# Substitutions in a nanobody against a DUF3795 domain-containing protein

Our target is a bacterial DUF3795 domain-containing protein: MRNMIAYCGLDCEKCDAYLATINDDQALREKTAKLWAELNNAPILPEHINCEGCRVDGIKTVHCDSLCGIRQCALKKDVETCGDCPDMESCQTVGEIISNNPDALKNLRG

Our starting nanobody, numbered sequentially along its chain, is: QVQLVESGGGMVQPGGSLRLSCAASGFTIRNYFMSWVRRAPGKGPEWVSVIFKHGNTTSYADSVEGRFTISRDNAKNTLYLQMNSLKPEDTALYYCARMLAFYFHTSYDYWGQGTQVTVSS

In silico complex, binder last:
């Protein structure tokens, strides 16, 4: 089912935060918090690493729930993913995800 | 073409040591977060250790901290896991994995085939 593909095309089933949540894997939460803190220069702690998927009802990281511009745009436009957005091909925001992860484009088109 | 090839596994008695290697090709290992992950019989994947890109910062699962050391040799493009004070619970297929990292999304994008470590009691 496509509901585990994020609005931006990334695969939530492969995401460290999702895996840590569904497996109740505290070591993976600790790893993920350290990595995300480095990547974002932000104070991210293991208790922040909870996510049940971008496009499903459930808990999300603070970023996915409230701060992700791609998710907020998709919700506002009421599309299932950015793949259903008429502006996808010219969008600089989702374009950055796609350019760094070719599987994201496949997921958005499939 | 990205490849990761693990080696160095084998049978060892409890309390023994092994050093695993992961030869990387098709990319520069210094530029990536790299991990060791293991899969014990009948269990799902368990993260073991990570080494940060561009430096020597490392992190370990509680179950191995103090006993295992992750390192890399950038000149040889090779990742290592030194495993000391081995226990039967460490018996698993050990994988080297490269990480894909975007803002608030991290995942593994390439895996090796694994090398078997068996700690016989």
């Amino acid at each position: 089912m496509r509901n585990m593909i994020a609005y931006c095309g990334l695969d939530c089933e492969k995401c460290d935060a999702y895996l840590a949540t569904i497996n109740d894997d505290q070591a993976l939460r600790e790893k993920t918090a350290k990595l995300w803190a480095e990547l974002n220069n932000a104070p991210i702690l293991p208790e922040h690493i909870n996510c049940e998927g971008c496009r499903v009802d459930g808990i999300k990281t603070v970023h996915c729930d409230s701060l992700c511009g791609i998710r907020q745009c998709a919700l506002k436009k009421d599309v299932e993913t950015c793949g259903d957005c008429p502006d996808m091909e010219s969008c600089q925001t989702v374009g950055e995800i796609i350019s760094n992860n070719p599987d994201a484009l496949k997921n958005l088109r499939g | 073409q990205v490849q990761l090839v693990e080696s160095g596994g084998g049978m060892v008695q409890p309390g023994g040591s092994l050093r695993l290697s992961c030869a990387a090709s098709g990319f520069t290992i210094r530029n990536y977060f790299m991990s060791w992950v293991r899969r014990a019989p009948g269990k799902g994947p368990e993260w073991v250790s990570v080494i940060f890109k561009h430096g020597n910062t490392t992190s370990y699962a509680d179950s191995v901290e103090g006993r295992f050391t992750i390192s890399r040799d950038n000149a040889k493009n090779t990742l290592y896991l030194q495993m000391n004070s081995l226990k039967p619970e460490d018996t698993a297929l050990y994988y080297c994995a490269r990480m894909l990292a975007f803002y608030f999304h991290t995942s593994y994008d390439y895996w090796g085939q694994g090398t078997q470590v068996t700690v016989s009691s």

All structures and effects here come from computation, and none from experiment.

## CDR3 at target L10 to C15

We begin with M99Y and H105M, a pair that comes out behind the starting design in the prediction. In that parent, binder M99 rests against target K31 and L35, and binder H105 against target L10 and C15. The candidate cannot be placed reliably on the target, so we have no new contacts to tell us which substitution is responsible. We keep the parent.

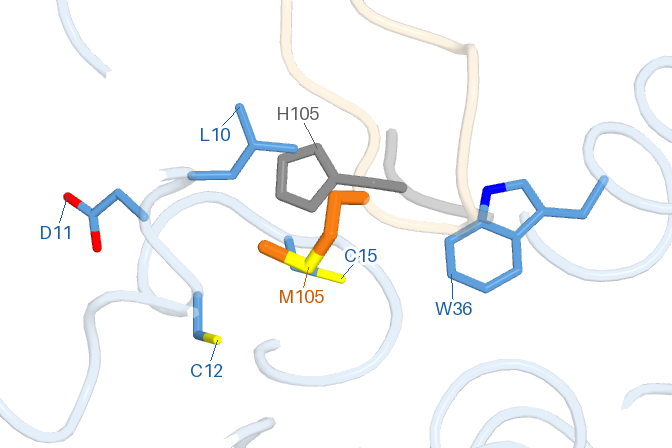
H105M is shown near target L10, C15 and W36, with the old side chain gray, the new one orange and target residues blue. In every panel, a dashed line is a polar contact in that particular model; the discussion ignores those that don't recur across predictions.

Now take H105Y alone, which is computed to be favorable. Tyrosine keeps the histidine's contacts with target L10 and C15, and also lies against target D11 and hydrogen-bonds to its backbone. The longer aromatic side chain probably suits this loop because the ring can cover nonpolar surface while the hydroxyl reaches the main chain. This candidate becomes the parent.

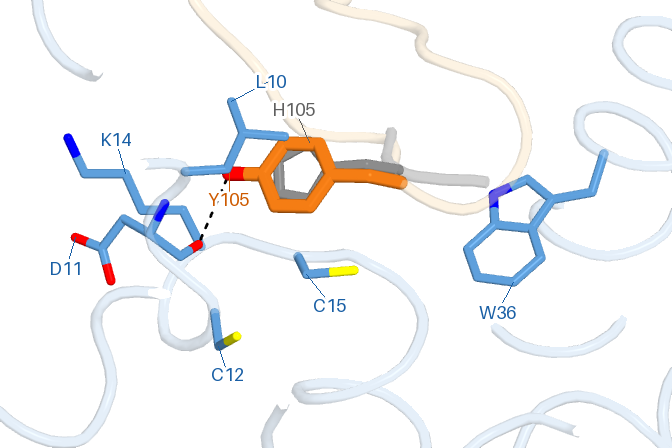
H105Y sits beside target L10, D11 and C15.

## CDR2 and CDR3 along the target's helices

S59I with F102Y comes out ahead in the prediction. In CDR2, serine only grazes target K34, whereas isoleucine settles against K34 and L35, plausibly a better match for their hydrocarbon portions. In CDR3, either ring at 102 meets target E96 and I97. Elsewhere, binder W47, F52 and T57 pick up target K34, L39 and E38, respectively, while binder L100 leaves target N101. We cannot divide the credit, and both substitutions go forward.

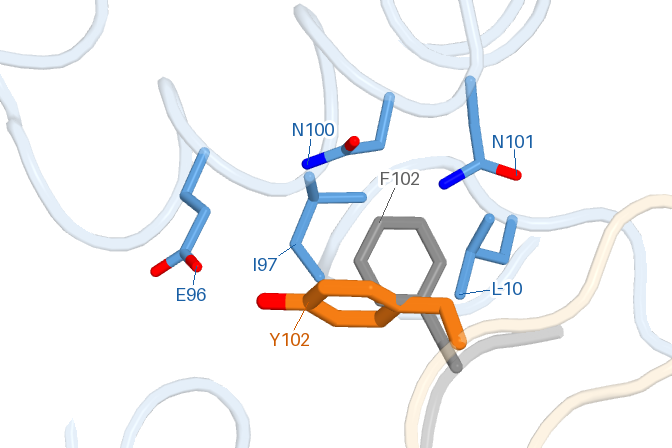
F102Y appears with target E96, I97, N100 and N101.

## CDR3 from position 102 to 107

Combining Y105I with T106Y is computed to be strongly unfavorable. Consider what binder T106 does in the parent: it pairs backbone to backbone with target D16, makes further hydrogen bonds to target D16 and W36, and touches target L35. Tyrosine may be too large for that arrangement, and isoleucine at 105 has no hydroxyl to offer target D11. With no dependable model of the complex, both explanations remain inferences. The parent stays.

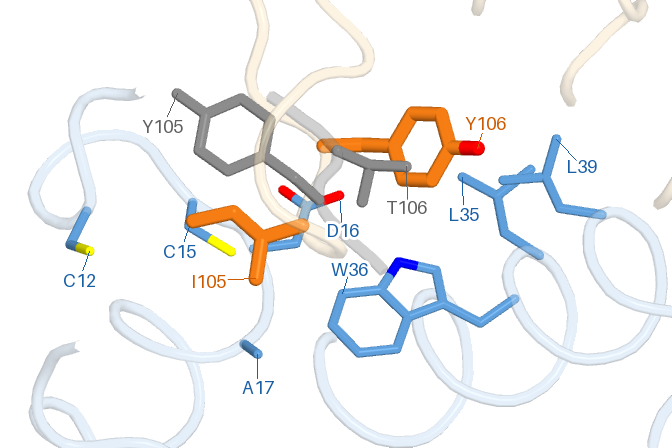
T106Y and Y105I are laid onto the parent's pose near target C15, D16 and W36.

Next come Y102G and F104I, which fall far behind in the prediction. The parent's Y102 covers target E96 and I97, and its F104 sits among target W36, N40, I44 and H63. The candidate has no well-defined placement. Removing one ring and replacing the other with a smaller, branched group presumably gives up too much packing surface, and we keep neither change.

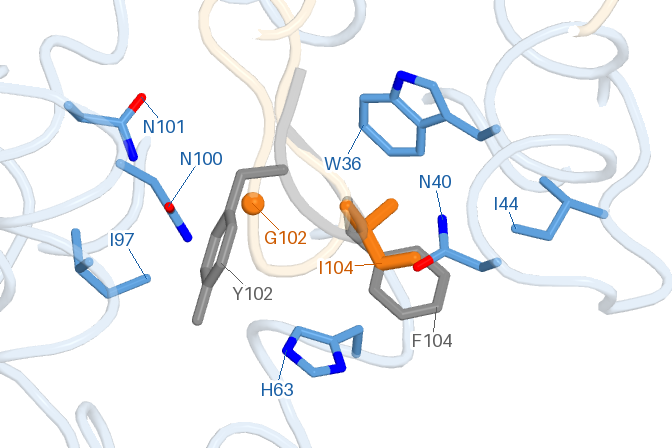
F104I and Y102G are drawn with target W36, H63 and I97.

The pair Y103A and S107I is also computed to be very unfavorable and is dropped. In the parent, Y103 has a backbone hydrogen bond with target N40, and S107 lies against target K14. Alanine could in principle preserve a backbone bond, so these contacts do not readily explain the loss. The loop's shape may change, but the candidate's position is too uncertain to say.

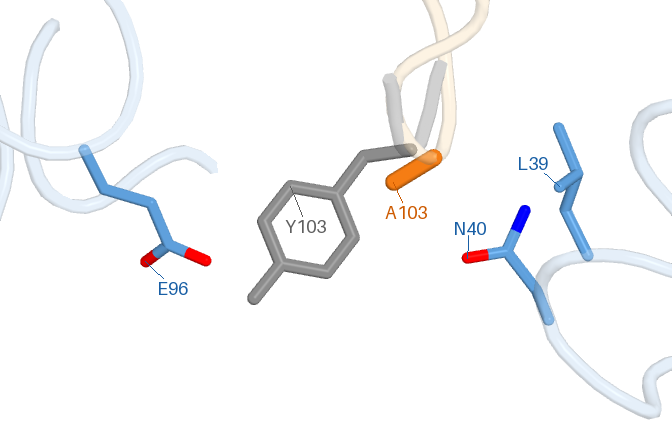
Y103A is shown alongside target L39, N40 and E96.

## Around target L39 and N40

With F33Y and A101F, the design comes out ahead in the prediction. Position 33 in CDR1 contacts target L39 with either ring. At binder position 101, alanine hardly reaches L39, while phenylalanine lies against both target L39 and N40, perhaps filling unused space.

The whole nanobody also shifts. Its framework W47 gains contact with target L35 and a hydrogen bond to the backbone of target K31, and its K53 hydrogen-bonds to target N100. Meanwhile, binder F52 leaves target L35 and E38, and binder T57 leaves E38. The benefit could come from either substitution or from this repositioning, and both enter the parent.

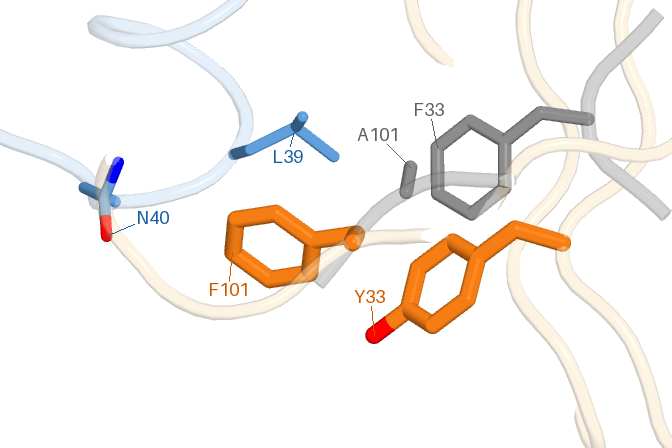
A101F and F33Y appear next to target L39 and N40.

## CDR2 and the contact with target D16

K53N together with T106R lands far behind in the prediction. Asparagine shortens the side chain that reaches target N100, while arginine puts a long, charged group where threonine hydrogen-bonds to target D16 and W36. You might expect arginine to suit an aspartate, but no credible binding geometry emerges. Fit may matter more than charge here, although K53N could share the blame. We retain the parent.

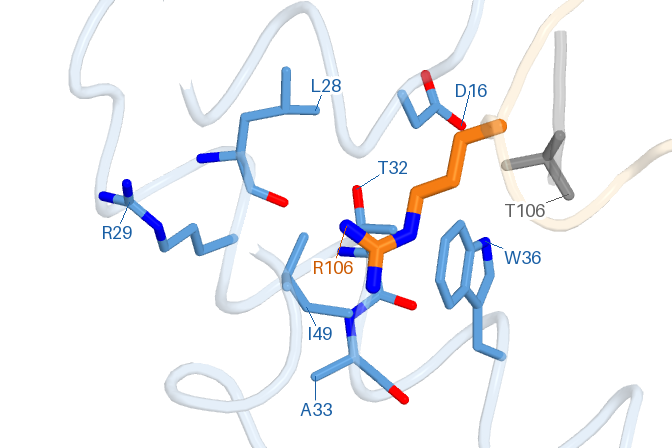
T106R is overlaid on the parent's pose among target D16, T32 and W36.

What about I59S with T106Y? This candidate is computed to be markedly unfavorable, and we set it aside. Binder I59 now rests on target E38 and L39, and serine would offer them less nonpolar surface. Tyrosine at 106 again brings bulk to the hydrogen bonds around target D16. Either could hurt, and the modelled complex is too doubtful to distinguish them.

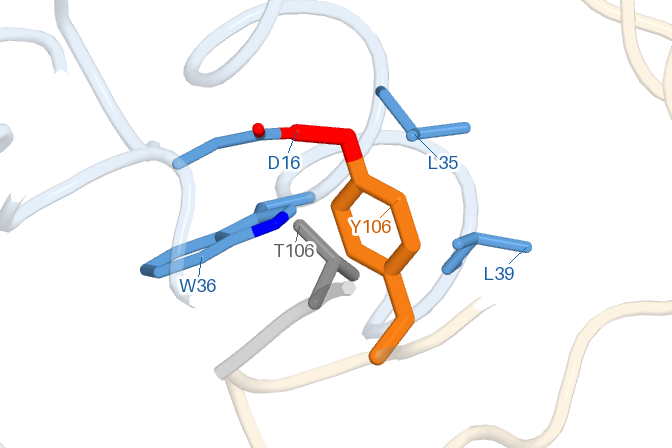
T106Y is drawn with target D16, L35, W36 and L39.

## The site lined by target W36, T61 and H63

F104Y and Y105H come out behind in the prediction. Tyrosine at 104 meets the same target residues as phenylalanine, namely W36, N40, I44, T61, V62 and H63, and adds no hydrogen bond. Histidine at 105 keeps target L10 and C15 but loses both the packing and the hydrogen bond with D11. Since that reverses a gain we saw in isolation, it is the likelier cause. Neither substitution is kept.

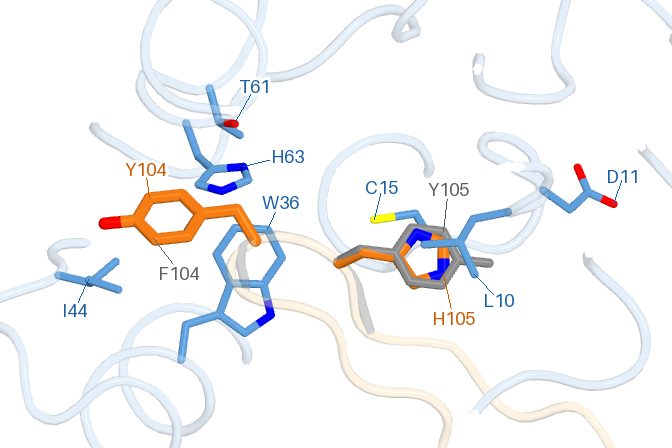
F104Y and Y105H are shown with target D11, C15, W36 and H63.

The combination of M99L and F104H is computed to be favorable. Histidine gives up target N40, I44 and V62, but stays against W36, T61 and H63 and forms a hydrogen bond to T61. Leucine at 99 has only a glancing contact with target L39, where methionine packed, and binder K53 loses its bond to target N100. A well-placed polar ring may outweigh the lost contacts, although the histidine is not tested alone. We carry both substitutions forward.

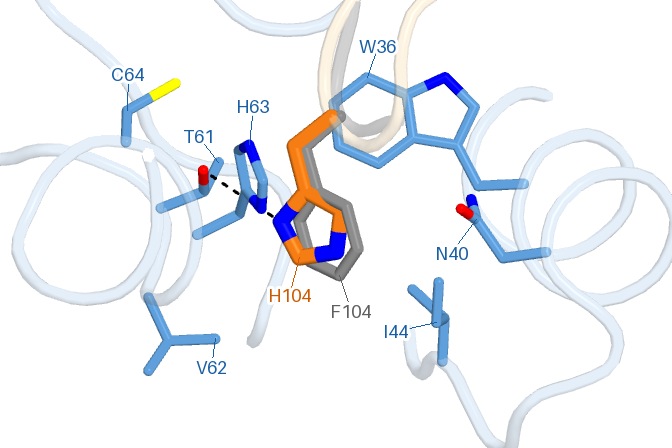
F104H sits among target W36, T61, V62 and H63.

From this parent, F101L with H104R comes out far behind in the prediction and is discarded. Leucine removes the ring that covers target L39 and N40. Arginine can donate hydrogen bonds, but its length and charge may be a poor substitute for a compact histidine beside target T61. We get no trustworthy arrangement in which to check this.

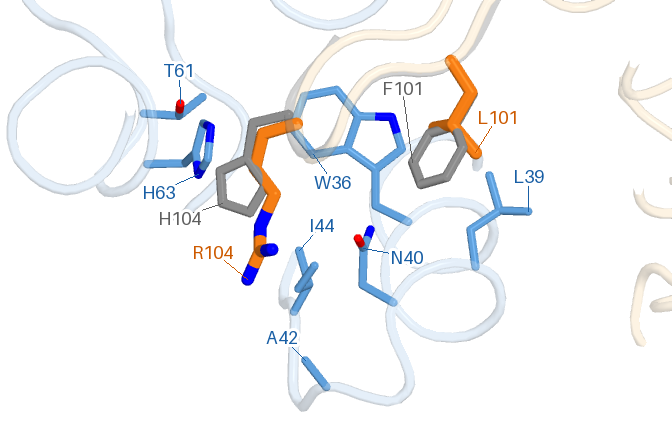
H104R and F101L appear with target W36, L39, N40 and T61.

## CDR3 facing target I70 and I97

Y102W plus T106F is computed to be highly unfavorable. The parent's Y102 now lies against target I70 and I97, where tryptophan would need more room. Phenylalanine at 106 adds bulk and removes the hydroxyl near target D16 and W36. The candidate finds no convincing orientation, as with the other large replacements of T106, so the parent stands.

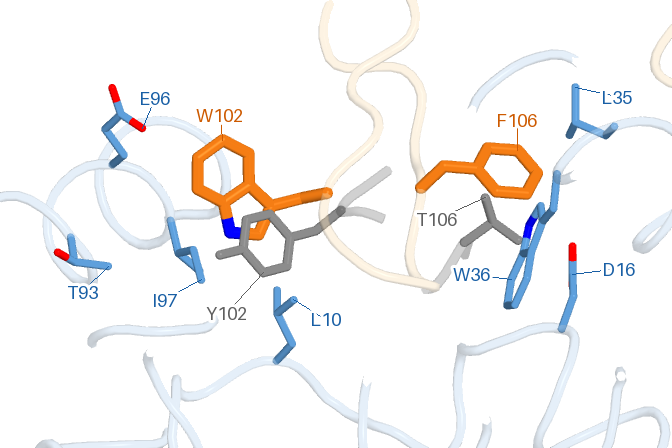
T106F and Y102W are drawn near target D16, W36 and I97.

Pair F101L with Y102W, and the design again falls far behind in the prediction. Its placement is unresolved even with binder T106 and H104 intact, so at least one of these two substitutions is costly in its own right, or they are costly together. The parent's rings probably fit target L39 and N40, and I70 and I97, more closely, and we keep them. This also cautions us against blaming the previous two results solely on positions 104 and 106.

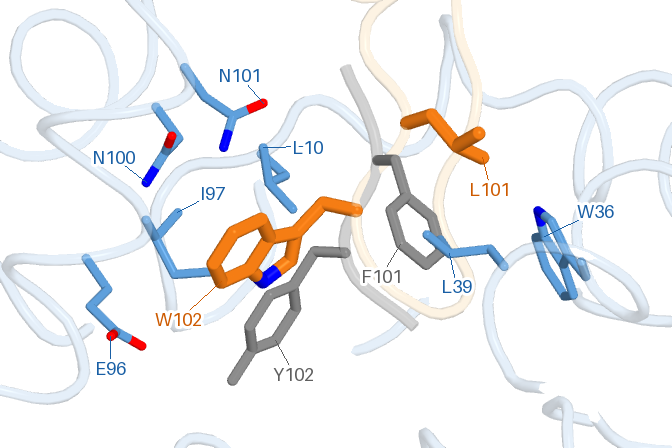
Y102W and F101L are shown with target L39, E96 and I97.

## The CDR3 rings at 104 and 105

H104Y with Y105H is computed to be unfavorable. Tyrosine at 104 extends to target N40 and I44 but lacks the hydrogen bond to target T61, and histidine at 105 lets go of target D11. Exchanging the two rings thus removes a hydrogen bond at each site, and the broader packing apparently does not compensate. The parent is unchanged.

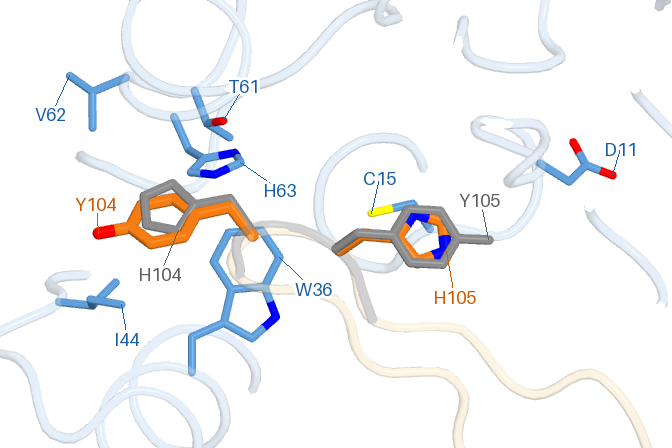
H104Y and Y105H appear beside target D11, W36, T61 and H63.

## CDR2 and CDR3 around target L35 to L39

V50L and L99V together come out far behind in the prediction. In the parent, V50 just brushes target L35, and L99 just brushes target L39. Such light contacts hardly explain why the candidate cannot be positioned with confidence. These residues may instead help support the nanobody's own loops. Both stay as they were.

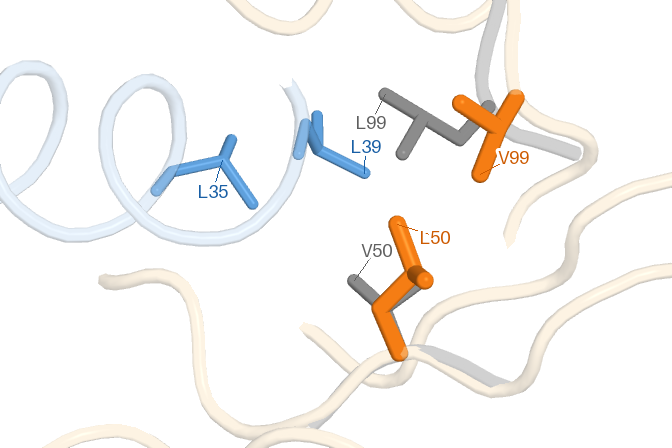
V50L and L99V are superimposed on the parent's pose near target L35 and L39.

For I59S with H104Y, the computed effect is strongly unfavorable. Serine keeps target E38 but loses L39, while tyrosine adds target N40, I44 and V62 and forfeits the bond to T61. Binder W47 also loses its packing and hydrogen bond with target K31, and binder T106 leaves target L35. Binder V50 and L99 pack more closely on target L35 and L39, respectively, but seemingly not enough to offset those losses. We adopt neither substitution.

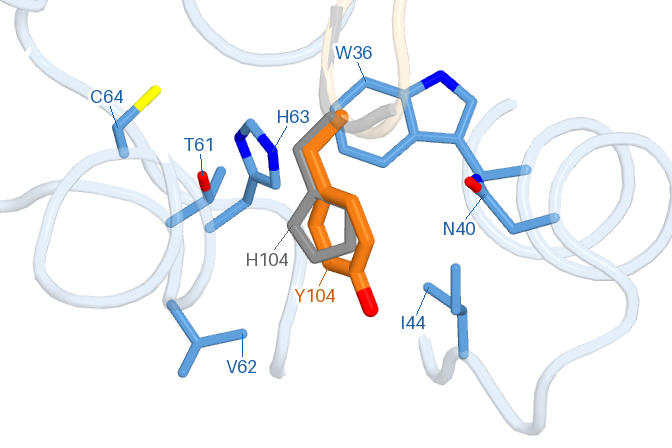
H104Y is surrounded by target W36, N40, I44, T61 and H63.

V50M on its own comes out far behind in the prediction and is not kept. Valine makes only marginal contact with target L35, yet the longer methionine leaves us without a reliable complex. Here we can assign the cost to a single substitution. A reasonable inference, also consistent with the V50L pair, is that this position has little room to grow.

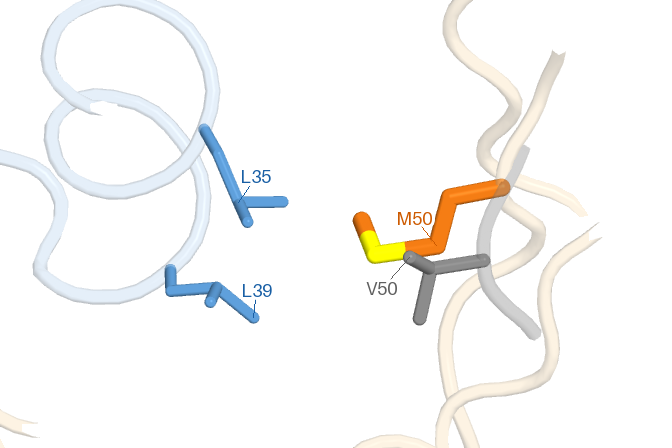
V50M is shown next to target L35 and L39.

## The whole interface

The best design overall is the parent formed by adding M99L and F104H, which also carries F33Y, S59I, A101F, F102Y and H105Y. It comes out far ahead of the start in the prediction, with a confidently modelled interface.

Its sequence is: QVQLVESGGGMVQPGGSLRLSCAASGFTIRNYYMSWVRRAPGKGPEWVSVIFKHGNTTIYADSVEGRFTISRDNAKNTLYLQMNSLKPEDTALYYCARLLFYYHYTSYDYWGQGTQVTVSS

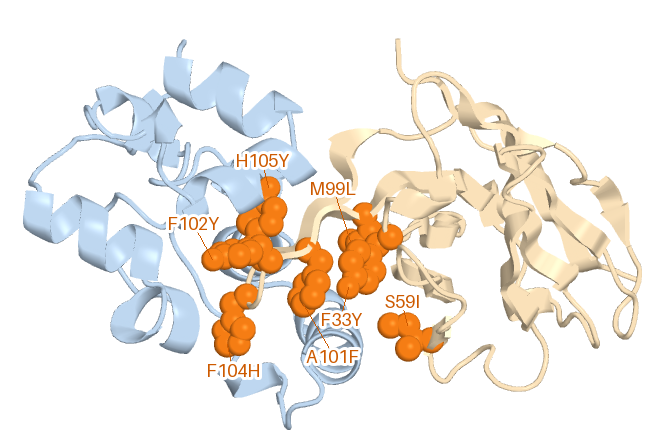
The final complex has the target in pale blue, the binder in pale orange and the side chains that differ from the start as orange spheres.

So what does this target want from a binder? The predictions favor a CDR3 that combines rings with well-placed hydrogen bonds. The clearest case is binder Y105, which reaches the backbone of target D11. Beside it, they favor a small, polar T106 at target D16 and W36, and a compact H104 bonded to target T61. Binder F101 covers target L39 and N40, binder Y102 covers target I70 and I97, and binder Y103 meets target N40 and H63. Apart from Y105, these preferences rest on paired substitutions.

Along the target helix from K31 to L39, the predictions favor nonpolar and aromatic surface, supplied by binder Y33, W47, F52 and I59. The acidic framework residues E46 and D62 add salt bridges to target K31 and K34, respectively.

The predictions disfavor candidates that put bulk at binder position 106, lengthen V50, strip rings from 101 to 105, or enlarge 102 to tryptophan. At 104, touching more of the target is no guarantee of improvement, and the favored design keeps the smaller ring with its hydrogen bond.